# Nanobody substitutions against a bacterial ribonuclease P protein

An arginine in a loop of the target stood out at this site, its positive charge lying beside a patch of aromatic and aliphatic side chains and near several lysines. The target was the ribonuclease P protein component from a Bacillota bacterium, and the binder was a nanobody (VHH). All structures and binding outcomes here came from computation, and none was measured.

Target sequence: MKGYETLKKNWEFKETFSKGRSFFNKYFVLYVRPLSTKKGQLKVAFCVGKKLGCAVRRNKIKRQMRHAFLSFENQVKREVAVIVIARGKVEEIDFSLICASLRDLCVKAKLINA

Starting nanobody: QVQLQESGGGLVQAGGSLRLSCKASGIIFGTNIITWYRQAPGKERELVALIVGRRSANTVDSVKGRFTISRDNVQNTVYLEMNNLKPEDTAVYYCNALNLLTFDEYWGQGTQVTVSS

Backbone model:
């Protein structure tokens, strides 16, 4: 089953932040930029601010975000690059709320049909 | 060194307007999210508005239509224009920068906004 590609290159982050649209809720910020290079392509990155904890804690939060996104990623619009940034008190909520919060952002961004 | 300096706060009557400024030194706007937060007495700090790039400016629903975030790259300043102010907007307003490449985060000292009836 195909998932998504990880967005890795520095210029791709810069392009997505500078030319993309942003959406946010209490816990996350989401950026989305159209891609036109490859049919069916979805590139995703998950980022956690250093204020949210040490490297171990930040990696745990990233894993939770990744798993939450995978639970609905097949519904996500293709031909986009997406960056998701944890900003709120994400360490204080359980996995089910992380899933709901990320999905809410994808709906707001028109990446998922409600 | 990165420094954020807020200004433009003060006392205003309900229905009035204020324009907050966040002067950012040591920051490149294209590589940072600039965010306005506010903290009312006894409450947790909450996100109000953010801006990155030329076109990614957003506000929370509770202030939508009343607050506008913008930036001036020449002055290295981000503005929060607040209109139709209400007593519940009373808070210390903080400017925040998050570096999108390093994820370093910086805070200003805050500026008090007080809205009286």
């Amino acid at each position: 089953m195909k998932g998504y590609e990880t967005l890795k290159k520095n210029w791709e982050f810069k392009e997505t932040f500078s030319k993309g649209r942003s959406f946010f809720n209490k816990y996350f910020v989401l950026y989305v930029r159209p891609l036109s290079t490859k049919k069916g392509q979805l590139k995703v990155a998950f980022c956690v601010g250093k204020k949210l904890g040490c490297a171990v804690r930040r990696n745990k939060i990233k894993r939770q975000m990744r798993h939450a996104f995978l639970s609905f990623e097949n519904q996500v619009k293709r031909e986009v690059a997406v960056i998701v940034i944890a900003r709120g008190k994400v360490e204080e909520i359980d996995f089910s709320l992380i899933c709901a919060s990320l999905r809410d952002l994808c709906v707001k961004a028109k990446l998922i049909n409600a | 060194q990165v420094q954020l300096q807020e200004s433009g706060g003060g006392l205003v009557q309900a229905g009035g307007s204020l324009r907050l400024s966040c002067k950012a030194s040591g920051i490149i706007f294209g590589t940072n999210i600039i965010t306005w937060y506010r903290q009312a007495p006894g409450k947790e700090r909450e996100l109000v508005a953010l801006i990155v790039g030329r076109r990614s400016a957003n506000t929370v629903d509770s202030v939508k239509g009343r607050f506008t975030i913008s930036r001036d790259n020449v002055q290295n300043t981000v503005y929060l224009e607040m209109n139709n102010l209400k007593p519940e907007d009373t808070a210390v307003y903080y400017c925040n920068a998050l570096n999108l490449l390093t994820f370093d985060e910086y805070w200003g000292q805050g500026t008090q906004v007080t809205v009286s009836s």

Residues are numbered sequentially along each chain, not by an antibody scheme. Each mutant was built on and compared with the parent, the best design up to that point.

## 1. L100Q+L101M

Predicted binding after L100Q+L101M was weaker. In the parent's CDR3, Leu100 had packed on target Phe17 and Leu101 on target Lys14. The mutant could not be placed reliably. A polar glutamine may have suited the aromatic ring poorly, but the two substitutions were not separated.

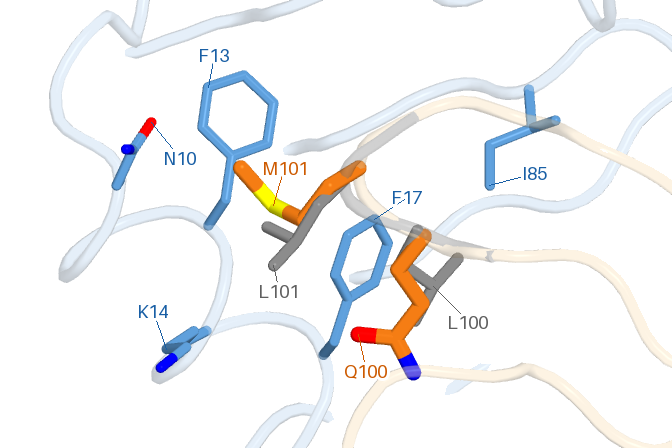
L100Q+L101M near target Lys14 and Phe17, with old side chains in gray, new ones in orange and target residues in blue. Only one of the repeated predictions is pictured each time, with dashes for its possible hydrogen bonds; only those that persist from model to model count as bonds in the text.

## 2. I33V

The I33V substitution was predicted to be roughly neutral for affinity. In CDR1, Ile33 had packed on target Tyr31, which the shorter valine only grazed. The pose shifted: binder Leu98 reached target Ile85 and binder Asp104 hydrogen-bonded to the backbone of target Lys50 and Lys51, while contacts with target Gly20, Phe24 and Arg87 were lost. Gains and losses apparently cancelled, and the parent was kept.

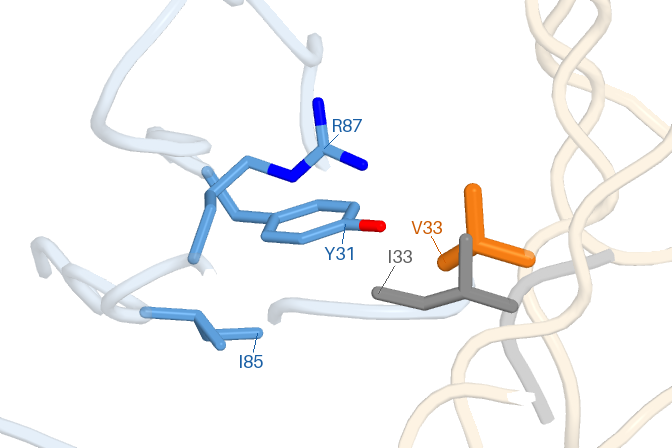
I33V with target Tyr31, Ile85 and Arg87.

## 3. G53R+T102I

Set against the parent, G53R+T102I about matched it in predicted binding. Gly53 in CDR2 had made no steady target contact, and Thr102 in CDR3 had only brushed target Lys50. There was thus little to lose, but the mutant's pose was uncertain, so the tie was weak evidence of tolerance. Neither substitution was retained.

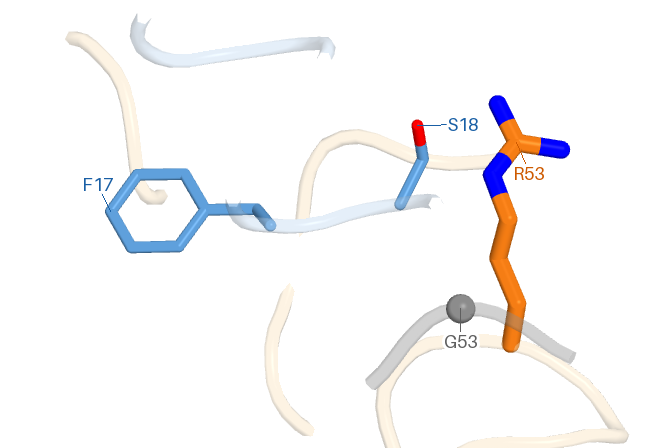
G53R near target Phe17 and Ser18.

## 4. N58L

Binding after N58L was computed to be weaker. Asn58 in CDR2 had hydrogen-bonded to the backbone and side chain of target Ser22 and packed on target Phe24. No dependable pose emerged with leucine, whose side chain cannot form hydrogen bonds. Losing the polar link to this target strand was the likely cost.

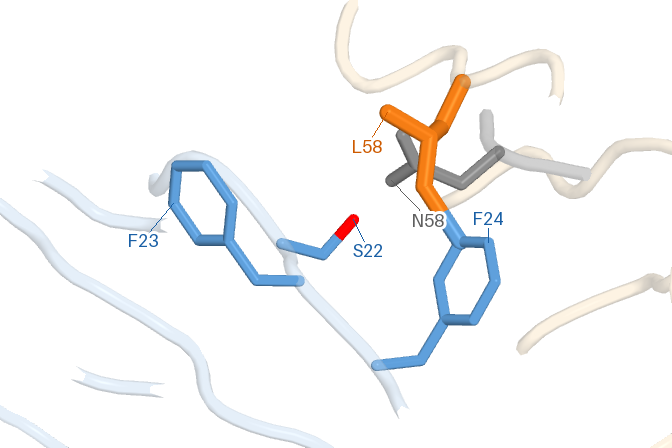
N58L beside target Ser22 and Phe24.

## 5. S56N+F103M

The S56N+F103M pair enhanced predicted affinity. In CDR2, Ser56 had hydrogen-bonded only to the backbone of target Gly20. Asn56 bonded to the backbone of target Phe17, Gly20 and Ser22 and to the Ser22 side chain, and packed on target Arg21 and Tyr31. In CDR3, Met103 kept the phenylalanine's packing on target Cys47 and its main-chain hydrogen bond with target Lys50, and added packing on target Val48 and Gly49.

Binder Glu105 also gained a salt bridge with target Lys51, while binder Asn58 lost its bond to the Ser22 side chain. A longer-reaching amide and a flexible methionine could each have helped. The mutant became the parent.

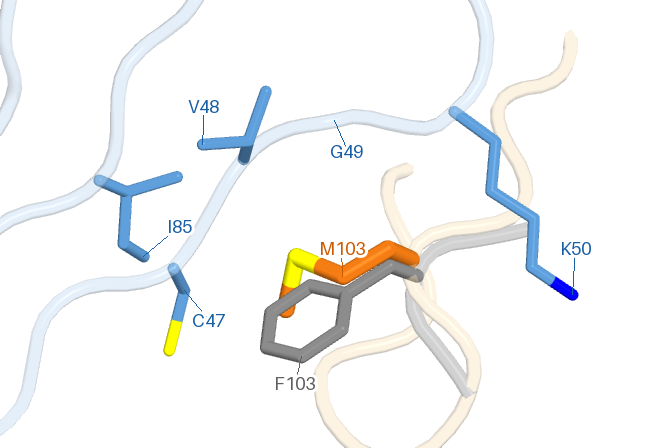
F103M against target Cys47, Val48, Gly49 and Lys50.

## 6. M103I+D104V

M103I+D104V fell far short of the parent in predicted binding. Met103 had lain along target Cys47 to Gly49, and Asp104 had formed a salt bridge with target Lys50. The mutant had no trustworthy pose. It lacked that negative charge and carried adjacent β-branched residues, either of which could have unsettled CDR3.

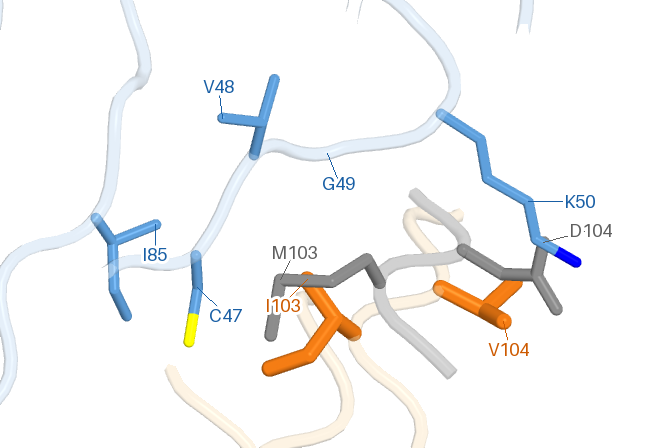
M103I+D104V near target Cys47 to Lys50.

## 7. L50Y

Modelled binding after L50Y was much weaker. Leu50 in CDR2 had packed on target Phe24 and Val29, both on strands. With tyrosine the complex could not be modelled with confidence, plausibly because the larger ring did not fit that space.

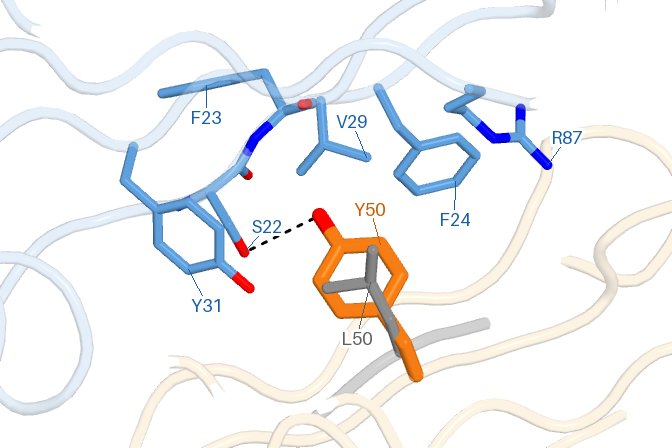
L50Y with target Phe24, Val29 and Tyr31.

## 8. N56T+L101Y

The N56T+L101Y pair left predicted affinity about unchanged. Of the asparagine's contacts, Thr56 kept only the hydrogen bond to the target Gly20 backbone. Leu101 had by now only skimmed target Lys14, and Tyr101 lightly touched target Asn10, Phe13 and Lys14.

Binder Arg55 gained a bond to the target Lys19 backbone and binder Trp107 packed on target Lys51, while the salt bridge from binder Glu105 to that lysine disappeared. The new contacts may have compensated, or the Asn56 network mattered less than its extent suggested. The parent stayed.

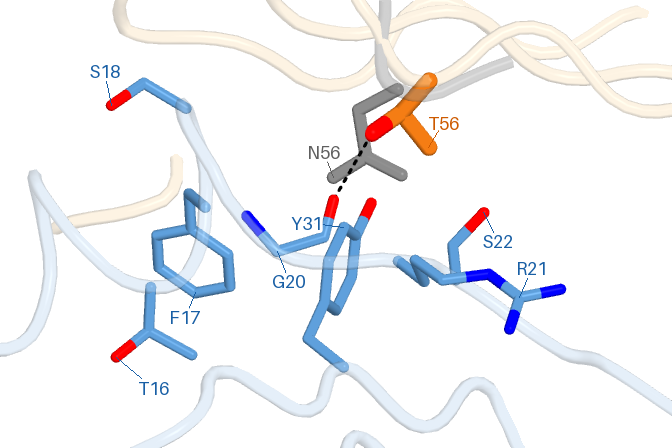
N56T near target Phe17, Gly20 and Ser22.

## 9. M103I

Compared with the parent, M103I alone underperformed in predicted binding, and its pose was unresolved. Isoleucine branches next to the backbone and probably could not follow target Cys47 to Gly49 as methionine had. The drop was smaller than with M103I+D104V, suggesting that binder Asp104 made its own contribution.

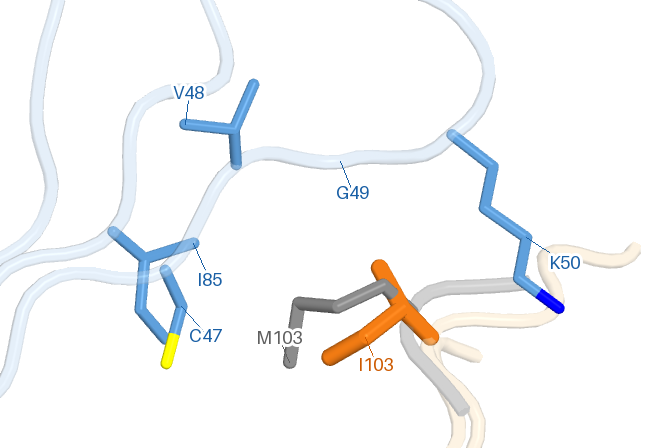
M103I beside target Cys47, Val48 and Gly49.

## 10. E105L

Binding after E105L was expected to be much weaker. Glu105 in CDR3 had packed on target Lys51 and formed salt bridges with it and with target Arg87. No credible pose was found with leucine, which is of similar size but offers nothing to pair with those positive charges.

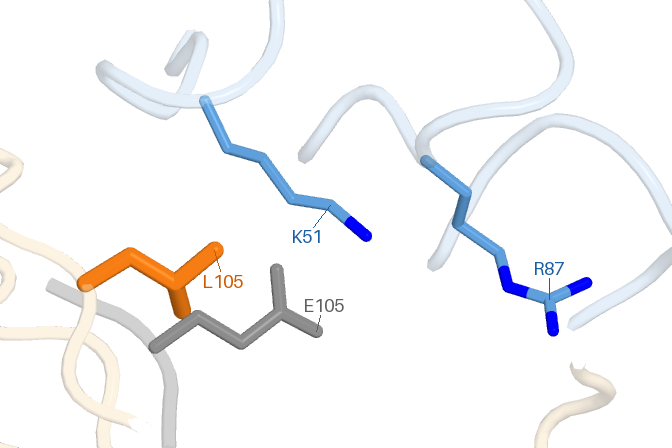
E105L with target Lys51 and Arg87.

## 11. N58V

The N58V substitution reduced predicted affinity. In this parent, Asn58 had bonded to the target Ser22 backbone and packed on target Phe24. Valine, like leucine earlier, left the pose uncertain. Similar losses with nonpolar residues of different sizes pointed to the amide's hydrogen bonding as the missing feature.

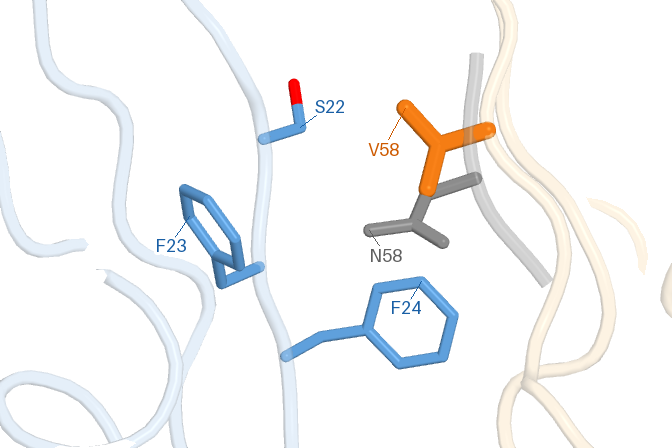
N58V next to target Ser22 and Phe24.

## 12. L50A+N96D

L50A+N96D stood about level with the parent in computed binding. Ala50 gave up the leucine's packing on target Val29 and scarcely reached target Phe24. In CDR3, Asp96 turned the asparagine's hydrogen bond with target Arg87 into a salt bridge. Better charge pairing may have offset poorer packing, though both substitutions might simply have been mild. Neither was carried forward.

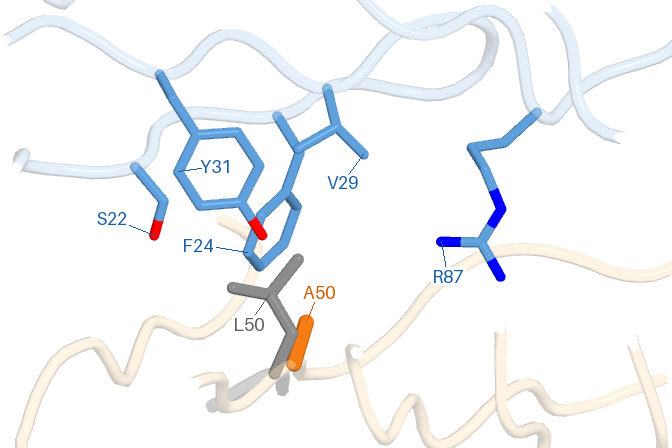
L50A with target Phe24 and Val29.

## 13. N96Y

Predicted binding after N96Y was far weaker. Asn96 had hydrogen-bonded to target Arg87, and the tyrosine mutant could not be positioned reliably. Since asparagine and aspartate had both been accommodated, the space beside the arginine seemed to suit a short polar side chain better than a bulky ring.

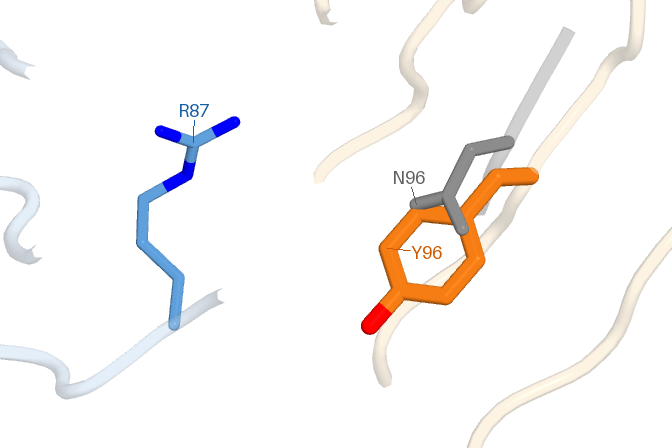
N96Y facing target Arg87.

## 14. L50I+E105R

The L50I+E105R pair sharply reduced predicted affinity and gave no settled pose. Leu50 had packed on target Phe24 and Val29, and Glu105 had paired with target Lys51 and Arg87. Arginine at 105 presumably met like charges, consistent with the loss seen for E105L. The effect of isoleucine at 50 could not be separated.

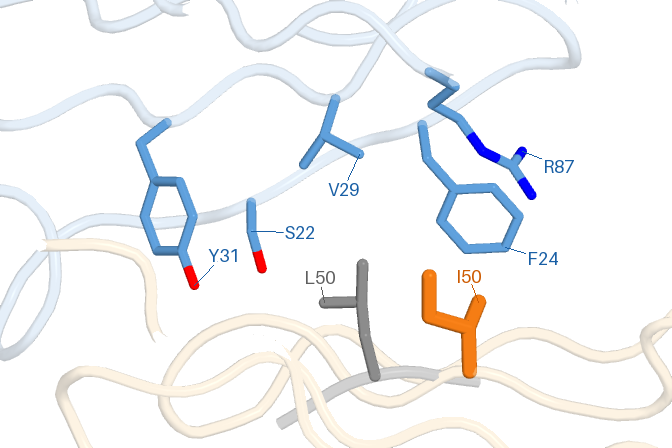
L50I near target Phe24, Val29 and Tyr31.

## 15. I33L

Against the parent, I33L came out ahead in predicted binding. Ile33 had packed on target Tyr31, whereas Leu33 made only glancing contact with it and with target Arg87. Binder Asn56 lost its bonds to target Ser22, and binder Glu105 its salt bridge with target Lys51. The contacts did not explain the gain. This mutant became the parent.

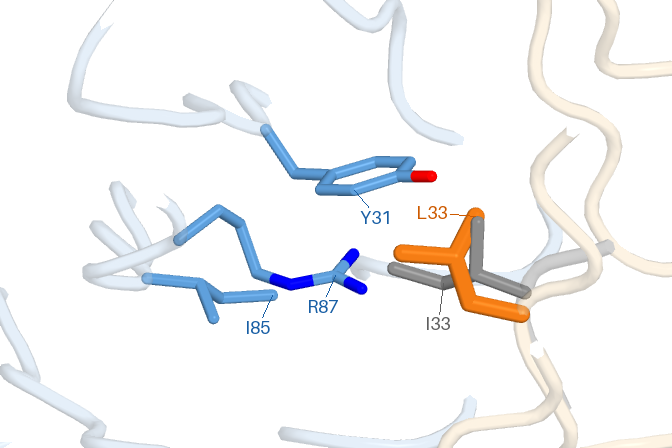
I33L with target Tyr31, Ile85 and Arg87.

## 16. V52Y+L100M

Modelled binding after V52Y+L100M was much stronger. In CDR2, Val52 had packed on target Phe17 and Tyr31, whereas Tyr52 lay on Phe17 and Ser18 of the target helix. Leu100 had packed on Phe17 alone, and Met100 extended to target Cys47 and Ile85 as well. Binder Tyr37 gained packing on target Arg87, and binder Glu105 a hydrogen bond to the target Lys51 backbone.

Fuller hydrophobic packing around Phe17 was a plausible cause, though neither substitution was tested alone. Both passed into the new parent.

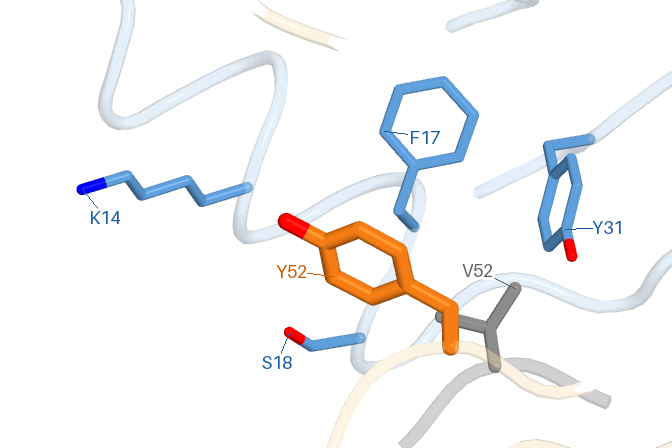
V52Y near target Phe17, Ser18 and Tyr31.

## 17. R54E

The R54E substitution was essentially neutral for predicted affinity. Neither arginine nor glutamate at this CDR2 position made steady target contact. Adding negative charge apparently achieved little without a partner in reach, and the parent was retained.

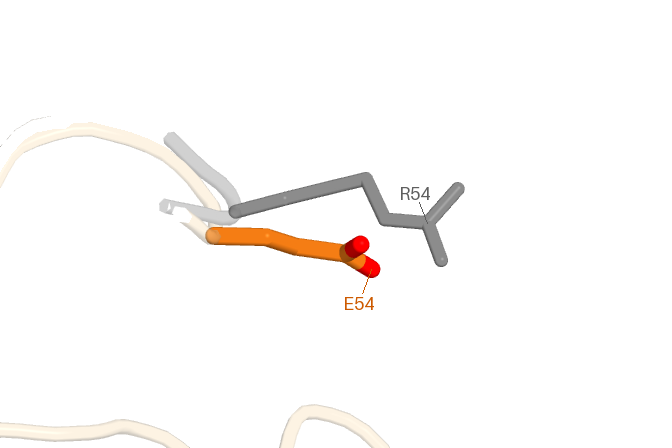
R54E, with no target residue close enough to be drawn.

## 18. T59N+E105D

T59N+E105D trailed the parent in predicted binding. Position 59 in CDR2 only grazed target Phe24, before and after. Asp105 packed on target Gly49 and Lys51 but lacked the glutamate's salt bridge with target Arg87 and its bond to the Lys51 backbone. Binder Tyr37 also lost its packing on Arg87. Aspartate was probably too short despite its charge, although T59N was not ruled out.

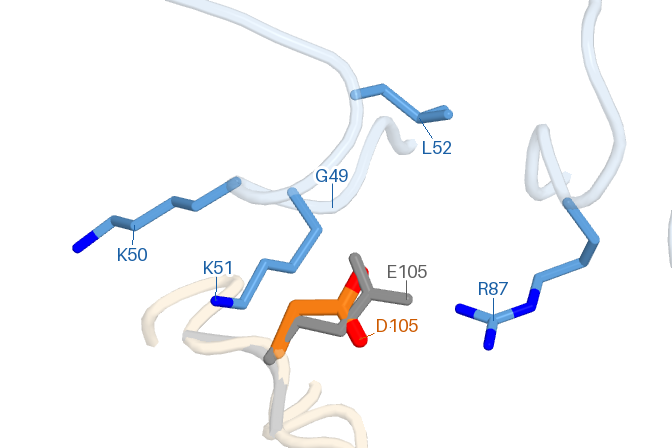
E105D with target Gly49, Lys51 and Arg87.

## The best design

The best design was the mutant from step 16, carrying I33L+V52Y+S56N+L100M+F103M. It was predicted to bind far better than the starting nanobody, and its interface was modelled with confidence.

Final nanobody: QVQLQESGGGLVQAGGSLRLSCKASGIIFGTNLITWYRQAPGKERELVALIYGRRNANTVDSVKGRFTISRDNVQNTVYLEMNNLKPEDTAVYYCNALNMLTMDEYWGQGTQVTVSS

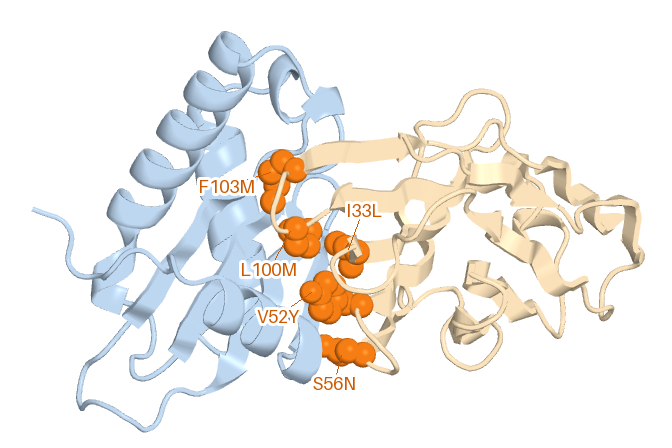
The final complex, with the target in pale blue, the binder in pale orange and side chains that differ from the start as orange spheres.

## What the predictions favored

On the charged side, the predictions favored a full-length glutamate at binder position 105, reaching target Arg87 and Lys51, and aspartate at 104, paired with target Lys50. A short polar residue at 96 suited Arg87, which framework Tyr37 also held.

On the hydrophobic side, they favored Tyr52 and Met100 together around target Phe17, and unbranched Met103 along target Cys47 to Gly49. Binder Leu47, Leu50 and Val60 covered target Phe24. Leucine was preferred at 33, for unclear reasons. Hydrogen-bonding side chains suited positions 56 and 58, facing target Phe17 to Ser22, with the clearer case for Asn58.

The predictions argued against tyrosine at 50 or 96, aliphatic residues at 58 and isoleucine at 103. Every mutant that removed, reversed or shortened the acidic side chain at 105 was predicted to bind more weakly.